# Mutating a minibinder against Boletales profilin

Target, profilin from Boletales: MSWQVYVDSNLVGTGKVARAAILGQKGGVWAASAGFTLTPEEQKAITAAFGNLGATQASGVRLAGQKFFVTRTDEVDSVIHGRKQNDGCTIVKTKQAILVTEYDAPTQAQESFTVVDGLAKYLRSVGY

Starting minibinder: SEEERELREAVREAEEAARELGREEEAEKFLKLIERFRRKGISVSWLISLVKHHIELMKERNQ

Backbone model:
Amino acid sequence: MSWQVYVDSNLVGTGKVARAAILGQKGGVWAASAGFTLTPEEQKAITAAFGNLGATQASGVRLAGQKFFVTRTDEVDSVIHGRKQNDGCTIVKTKQAILVTEYDAPTQAQESFTVVDGLAKYLRSVGY
Amino acid sequence: SEEERELREAVREAEEAARELGREEEAEKFLKLIERFRRKGISVSWLISLVKHHIELMKERNQ
Repeated sequence: MSWQVYVDSNLVGTGKVARAAILGQKGGVWAASAGFTLTPEEQKAITAAFGNLGATQASGVRLAGQKFFVTRTDEVDSVIHGRKQNDGCTIVKTKQAILVTEYDAPTQAQESFTVVDGLAKYLRSVGY
Repeated sequence: SEEERELREAVREAEEAARELGREEEAEKFLKLIERFRRKGISVSWLISLVKHHIELMKERNQ
């Protein structure tokens, strides 16, 4: 199964992503790192967030019970950037999937985003 | 370096797999993406992993 390998090798295994999940946009968790459990309510909210990025920026996002302040959104590339103190999250929508990732200090937002964005671009290139 | 040599081997394997599967156009697009990632400074080890995943994807789509 190639989805778990993306989480393990191209996200968490880089050392730039502390935990990650890949969601299907029609529902379902295709892969997740150990212990990173998104509730059904969180999954639904994440999927809906891309339908109104302005409201999402105002309300923030909740991942695995933790609230992140949304600092920036990118409508063209479908990205939500969040912060919780010195930790953060990067959530990226592709055609069929949503990459839900978190990073912990001292990892910087940009170095984590580089990895997540790279995987998202690849998945789009192959139809996902 | 050793990683760069490994990346070149993975790329050759992807090209060979694509020829055997009749997916040369797909492989050409993929390798152009790999070059864009290299220019942006994405690590060689990350690229090796992605090439190996792509080889498996091409094989899965041919079944």

All structures and binding effects here are computed predictions, and none has been tested experimentally.

## Candidate 1: p.Arg38Lys

The p.Arg38Lys mutation was predicted to improve binding over the starting design. Neither arginine nor lysine at this site in the binder's second helix made a stable contact with profilin, so the contacts did not explain the gain. Lys38 was carried forward.

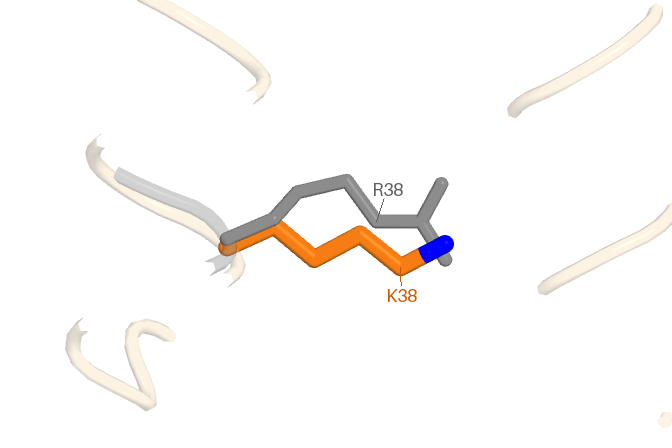
The p.Arg38Lys site, with no target residue near enough to draw; close-ups show old side chains in gray, new ones in orange and target residues in blue. Only one of the repeated predictions is pictured each time, with dashes for its possible hydrogen bonds; a bond that most other predictions lack is treated as absent in the text.

## Candidate 2: p.Leu50His

Predicted affinity fell sharply with p.Leu50His, and the mutation was dropped. Leu50, in the binder's third helix, had rested against target Tyr122, whereas the histidine variant could not be placed reliably on profilin. A polar imidazole was probably a poor substitute for a hydrophobic side chain beside that aromatic ring.

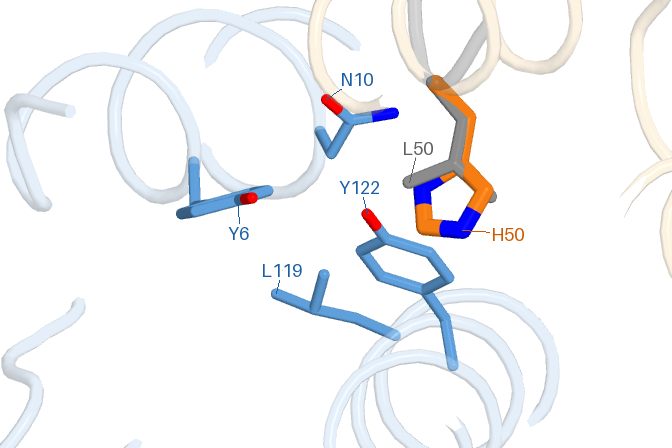
The p.Leu50His variant overlaid on the earlier pose, with target Tyr6, Asn10, Leu119 and Tyr122.

## Candidate 3: p.Leu33Ala

The p.Leu33Ala mutation was predicted to be strongly deleterious. Leu33 had reached from the binder's second helix to target Tyr122, and with alanine there the complex had no dependable arrangement. Lost hydrophobic contact may have mattered in this particular sequence, though so uncertain a model could not establish that. Leu33 stayed.

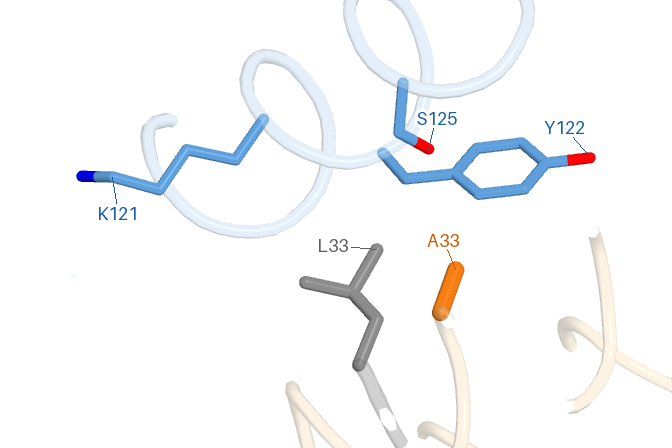
The p.Leu33Ala site with target Lys121, Tyr122 and Ser125.

## Candidate 4: p.Ser45Lys + p.His53Gln

Together, p.Ser45Lys + p.His53Gln were predicted to boost binding. Both lay in the binder's third helix, where position 45 had no lasting target contact before or after. His53 had lain against target Val5 and Tyr6 and hydrogen-bonded to Asn10. Gln53 kept the packing but bonded instead to the backbone of target Ser2, which its flexible amide may have reached more easily.

Elsewhere, binder Lys40 gained a salt bridge to target Asp117, and binder Ser49 regained a hydrogen bond to target Asn10 seen in the starting design. Neither mutation could be credited alone, and both joined the best design so far.

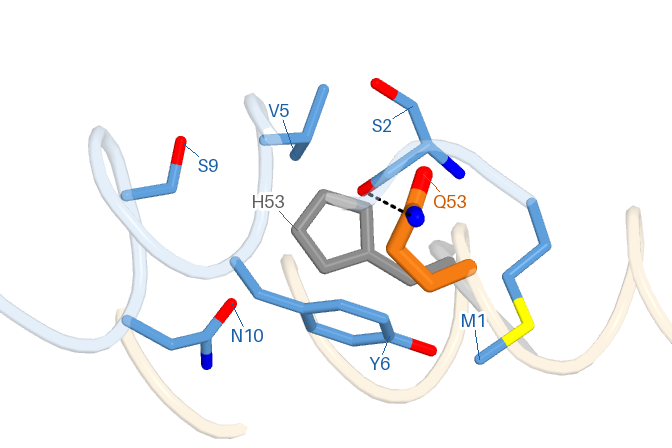
The p.His53Gln site with target Met1, Ser2, Val5, Tyr6, Ser9 and Asn10.

## Candidate 5: p.Ala14Leu

The predicted effect of p.Ala14Leu was neutral. This position in the binder's first helix did not engage profilin with either side chain, so the extra hydrophobic bulk apparently found no partner on the target. Ala14 was retained.

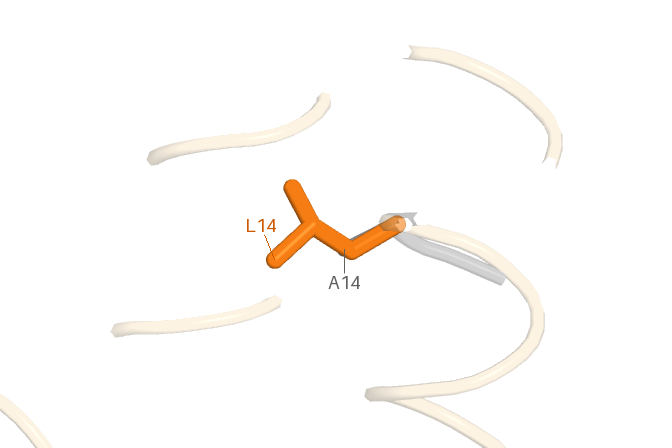
The p.Ala14Leu site, with no target residue close enough to show.

## Candidate 6: p.Leu33Ile + p.Glu60Arg

The pair p.Leu33Ile + p.Glu60Arg was expected to hurt binding badly and was discarded. Binder Leu33 had contacted target Tyr122, but Ile33 only grazed Ser125. In the binder's third helix, Glu60 had packed against target Met1 and hydrogen-bonded to its backbone, while Arg60 merely brushed Ser2.

Binder Phe37 also lost contact with target Lys121. Binder Lys40 lost its salt bridge to target Asp117 and its proximity to the similarly charged Lys121. These wider changes suggested a shifted second helix, but isoleucine's branching and the charge reversal could not be judged separately.

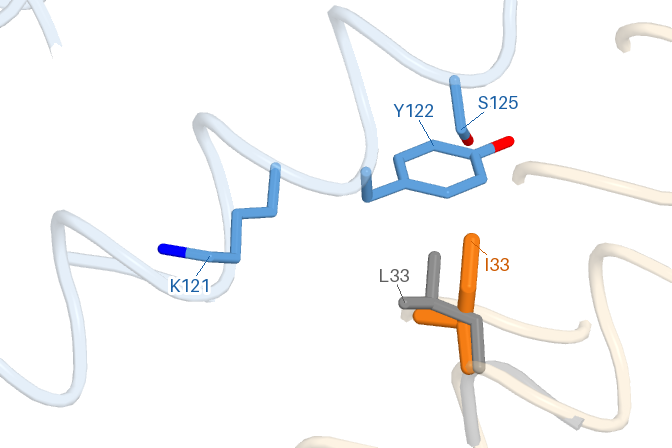
The p.Leu33Ile site with target Lys121, Tyr122 and Ser125.

## Candidate 7: p.Leu50Phe + p.His54Tyr + p.Glu56Arg

With p.Leu50Phe + p.His54Tyr + p.Glu56Arg, all in the binder's third helix, predicted affinity dropped steeply. Leu50 and His54 had both lain against target Tyr122, with His54 also hydrogen-bonding to it, and Glu56 had only skimmed target Met1. The variant had no trustworthy binding geometry. Larger rings may have crowded Tyr122, although no mutation was isolated, and none was kept.

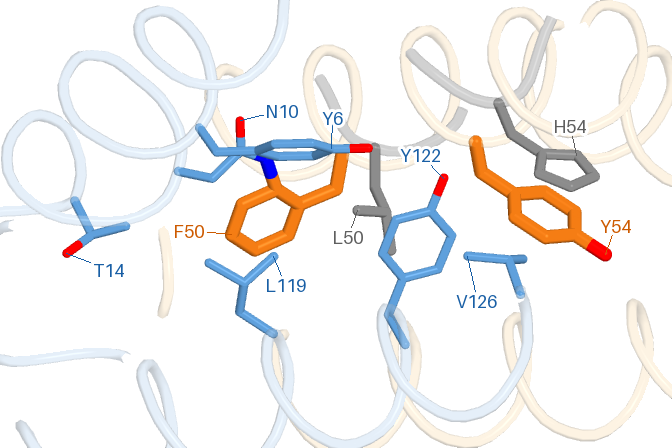
The p.Leu50Phe and p.His54Tyr sites with target Tyr6, Asn10, Thr14, Leu119, Tyr122 and Val126.

## Candidate 8: p.Glu6Ala + p.Ile42Leu + p.Val51Ile

The combination p.Glu6Ala + p.Ile42Leu + p.Val51Ile was predicted to be beneficial. Binder positions 6 and 51, in the first and third helices, made no consistent target contacts in either form. In the loop between the binder's second and third helices, Ile42 had touched target Thr114, and Leu42 reached Val115 as well.

Leucine branches farther from the backbone and may have fitted this patch better, but the other mutations could have contributed through the binder's own fold. All three were carried forward.

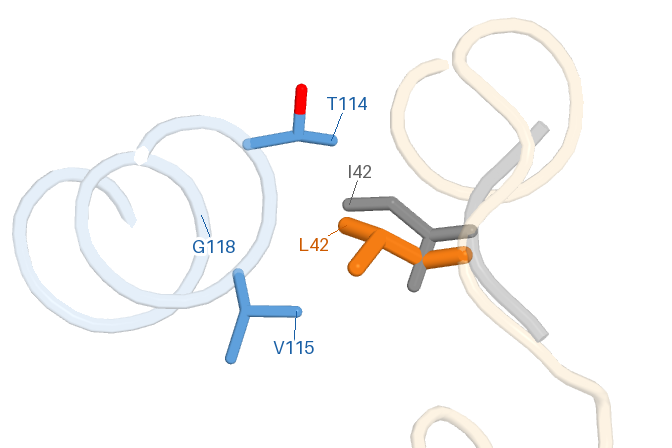
The p.Ile42Leu site with target Thr114, Val115 and Gly118.

## Candidate 9: p.Gln53Asn

Predicted binding was essentially unchanged by p.Gln53Asn. Like glutamine, the shorter amide lay against target Met1, Val5 and Tyr6 and hydrogen-bonded to the Ser2 backbone, which probably explained the tolerance. Added packing of binder Leu50 with target Tyr6, and of binder Glu60 with target Met1, brought no evident benefit. Gln53 remained.

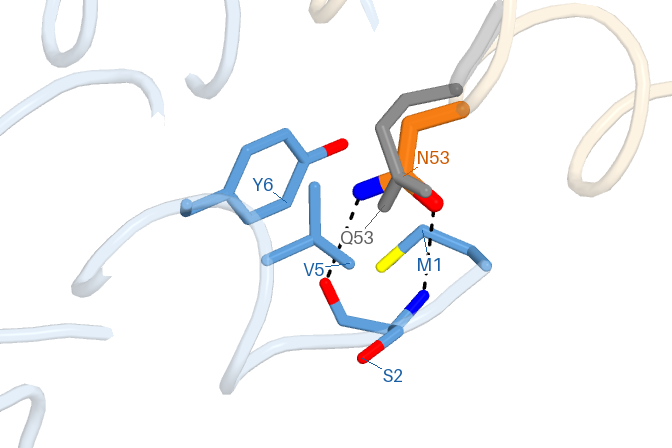
The p.Gln53Asn site with target Met1, Ser2, Val5 and Tyr6.

## Candidate 10: p.Lys40Gly + p.Gln53Met + p.Glu56Gln

As a set, p.Lys40Gly + p.Gln53Met + p.Glu56Gln were predicted to be neutral. Lys40, in the binder's second helix, had sat near the positive charge of target Lys121; glycine removed that pairing and made only glancing contact with Thr114. Binder Met53 packed against target Ser2, Val5 and Tyr6 but gave up the backbone hydrogen bond and the Met1 contact. Binder Gln56 lost glutamate's faint touch on target Met1.

Relief of repulsion may have offset the lost bond, or each change may have mattered little. The set was not adopted.

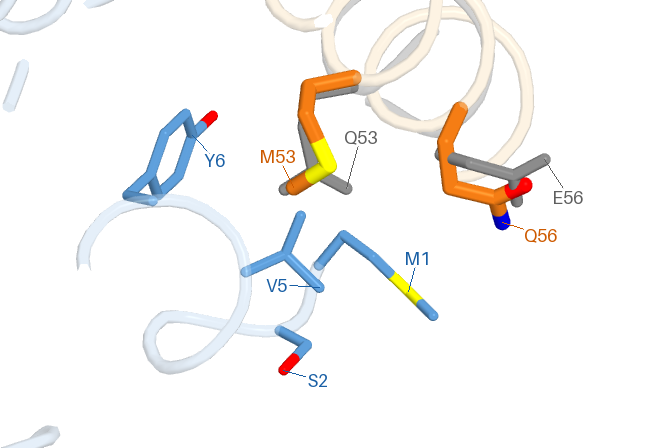
The p.Gln53Met and p.Glu56Gln sites with target Met1, Ser2, Val5 and Tyr6.

## Candidate 11: p.Leu42Asp + p.Gln53Tyr

Combining p.Leu42Asp + p.Gln53Tyr was predicted to impair binding severely. Binder Leu42 had covered target Thr114 and Val115, and binder Gln53 had fitted against profilin's N-terminal residues, but the variant's placement was unreliable. A charge on the largely nonpolar patch and a bulky ring near target Val5 and Tyr6 were both plausible causes. Both mutations were set aside.

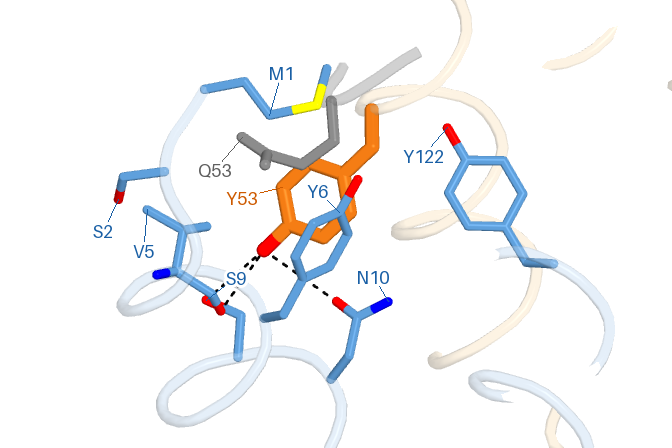
The p.Gln53Tyr site with target Met1, Ser2, Val5, Tyr6, Ser9, Asn10 and Tyr122.

## Candidate 12: p.Glu60Met

The p.Glu60Met mutation was expected neither to help nor to hurt. Binder Glu60 had hydrogen-bonded to the backbone of target Met1, and methionine replaced that bond with packing against the same residue. Either kind of contact seemed acceptable at this edge of the interface, and Glu60 was kept.

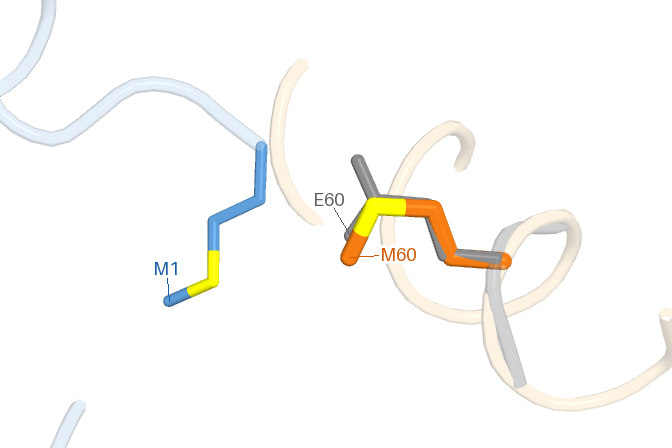
The p.Glu60Met site with target Met1.

## Candidate 13: p.Trp46Gln

The p.Trp46Gln mutation was predicted to diminish binding greatly. Trp46, early in the binder's third helix, had lain against target Asn10, Gly118 and Leu119. It had also hydrogen-bonded to Asn10 through its own backbone and to the backbone of that residue. Gln46 contacted only target Thr14.

Binder Leu42 also lost target Val115, and binder Gln53 lost its bond to target Ser2. The broad indole had probably anchored the helix by filling space beside the tiny Gly118, which glutamine could not do. Trp46 stayed.

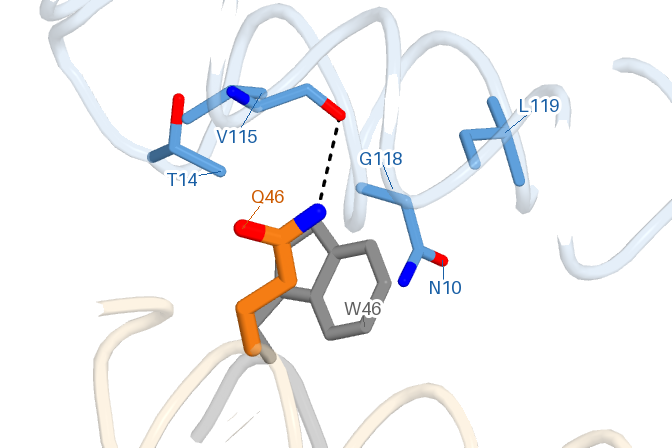
The p.Trp46Gln site with target Asn10, Thr14, Val115, Gly118 and Leu119.

## Candidate 14: p.Phe37Trp + p.Glu56Val

Predicted affinity fell with p.Phe37Trp + p.Glu56Val. Phe37, in the binder's second helix, had contacted target Gly118, Lys121 and Tyr122. Tryptophan no longer reached Gly118, and binder Leu33 came away from Tyr122. Binder position 56 remained in marginal contact with target Met1.

The larger ring may have pushed the second helix outward, though valine's weak helix preference could also have played a part. The pair was rejected.

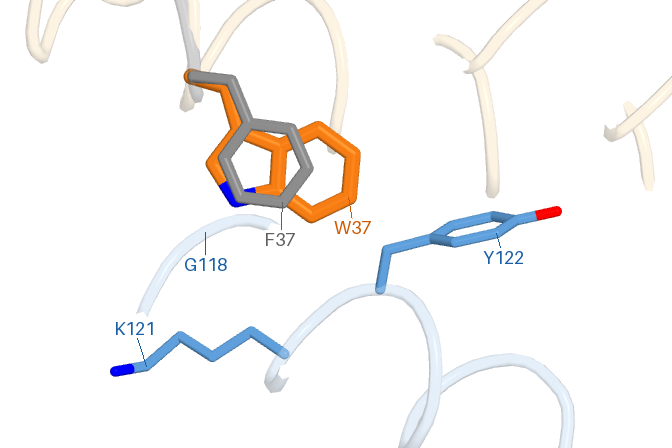
The p.Phe37Trp site with target Gly118, Lys121 and Tyr122.

## Candidate 15: p.Arg61Leu

For p.Arg61Leu, the prediction was neutral. Arg61, near the end of the binder's third helix, had hydrogen-bonded to the backbone of target Val126, while leucine made no persistent contact. Such a peripheral bond, competing with water, probably contributed little. Arg61 was left in place.

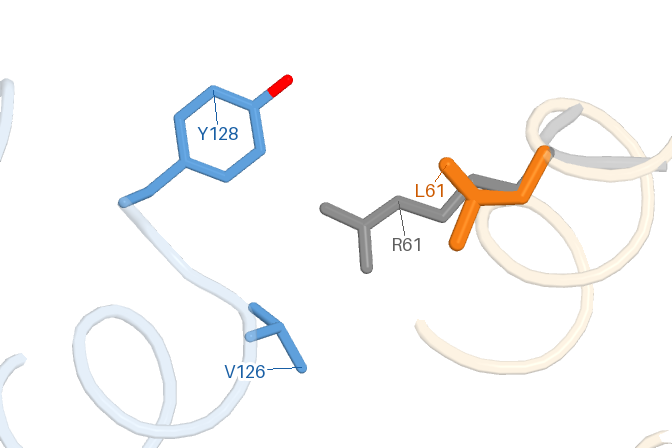
The p.Arg61Leu site with target Val126 and Tyr128.

## Candidate 16: p.His54Val

A large fall in predicted affinity followed p.His54Val. Binder His54 had both packed against and hydrogen-bonded to target Tyr122, and the valine variant had no well-defined binding mode. Valine offers neither a ring nor a polar group, suggesting that histidine's shape, its bonding or both mattered. His54 was retained.

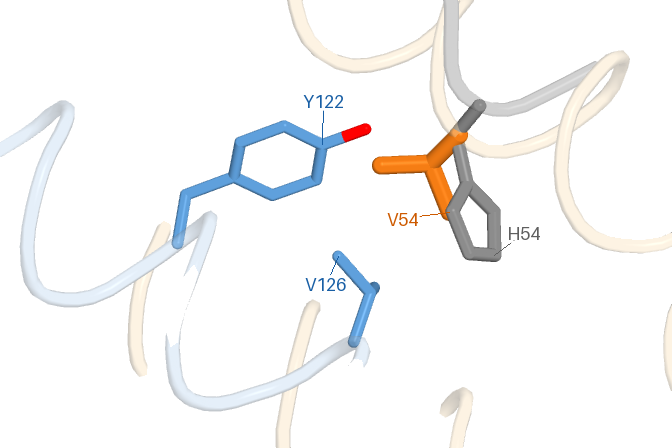
The p.His54Val site with target Tyr122 and Val126.

## Candidate 17: p.Leu50Ile + p.His54Ser + p.Leu57Tyr

The triple mutation p.Leu50Ile + p.His54Ser + p.Leu57Tyr was predicted to be highly deleterious. Binder Leu50 and His54 had engaged target Tyr122, and Leu57, farther along the same helix, had touched target Met1 and Val126. The variant could not be positioned with any certainty.

Its changes could not be separated, but the outcome matched that of every other candidate altering binder position 50 or 54. None was carried forward.

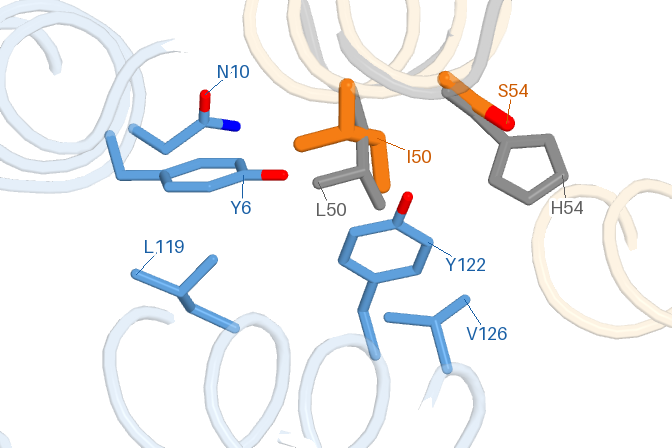
The variant overlaid on the earlier pose, showing p.Leu50Ile and p.His54Ser with target Tyr6, Asn10, Leu119, Tyr122 and Val126.

## Candidate 18: p.Leu33Ala

Repeated on the best design so far, p.Leu33Ala was predicted to be neutral. Binder Leu33 had again touched target Tyr122, and alanine made no stable contact, yet the steep loss of candidate 3 did not recur. The mutations adopted since then may have made this contact dispensable, or the earlier result may have reflected an uncertain model. Leu33 was kept.

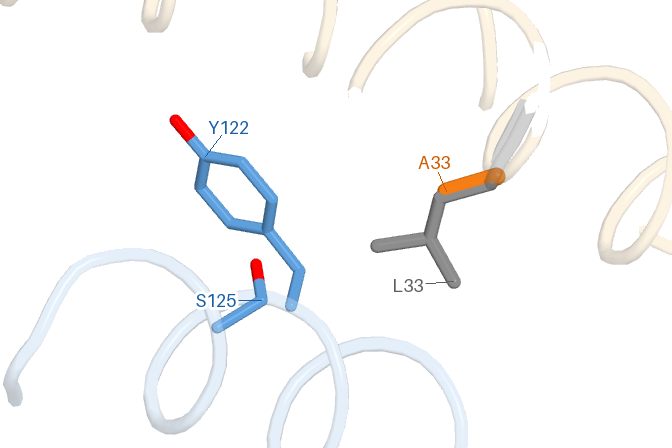
The p.Leu33Ala site with target Tyr122 and Ser125.

## The overall best design

Candidate 8 was the best overall. It carried p.Glu6Ala + p.Arg38Lys + p.Ile42Leu + p.Ser45Lys + p.Val51Ile + p.His53Gln, had a confidently modeled interface and was predicted to bind far better than the starting design.

Final sequence: SEEERALREAVREAEEAARELGREEEAEKFLKLIERFKRKGLSVKWLISLIKQHIELMKERNQ

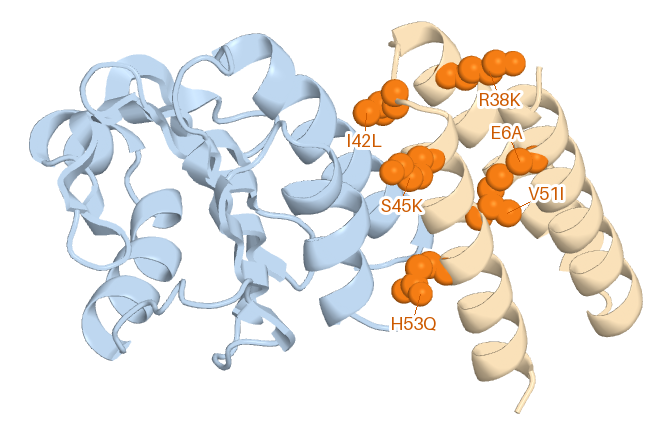
The final complex, with the target in pale blue, the binder in pale orange and side chains that differ from the start as orange spheres.

## What the predictions favor against this profilin

The predictions favored a binder anchored on target Asn10, Gly118, Leu119 and Tyr122. Binder Trp46 supplied a broad aromatic surface and hydrogen bonds, while Leu50 and His54 met Tyr122 with a hydrophobic side chain and a hydrogen-bonding ring. Every candidate that replaced one of these three fared far worse. Binder Phe30, Leu33 and Phe37 also lined Tyr122, although Phe30 was never varied and the need for Leu33 depended on the sequence around it.

Around that core, the favored design placed Leu42 against target Thr114 and Val115, and Leu57 against target Met1 and Val126. At binder position 53, glutamine and asparagine served equally, combining packing with a bond to the target Ser2 backbone, and methionine was tolerated alongside other mutations. The peripheral hydrogen bonds of binder Glu60 and Arg61 were each dispensable.

The clearest substitutions to avoid in the binder were Gln46, His50 and Val54. Ile33, Trp37, Asp42, Tyr53, Tyr57 and Arg60 also called for caution, though each appeared only in combinations predicted to impair binding.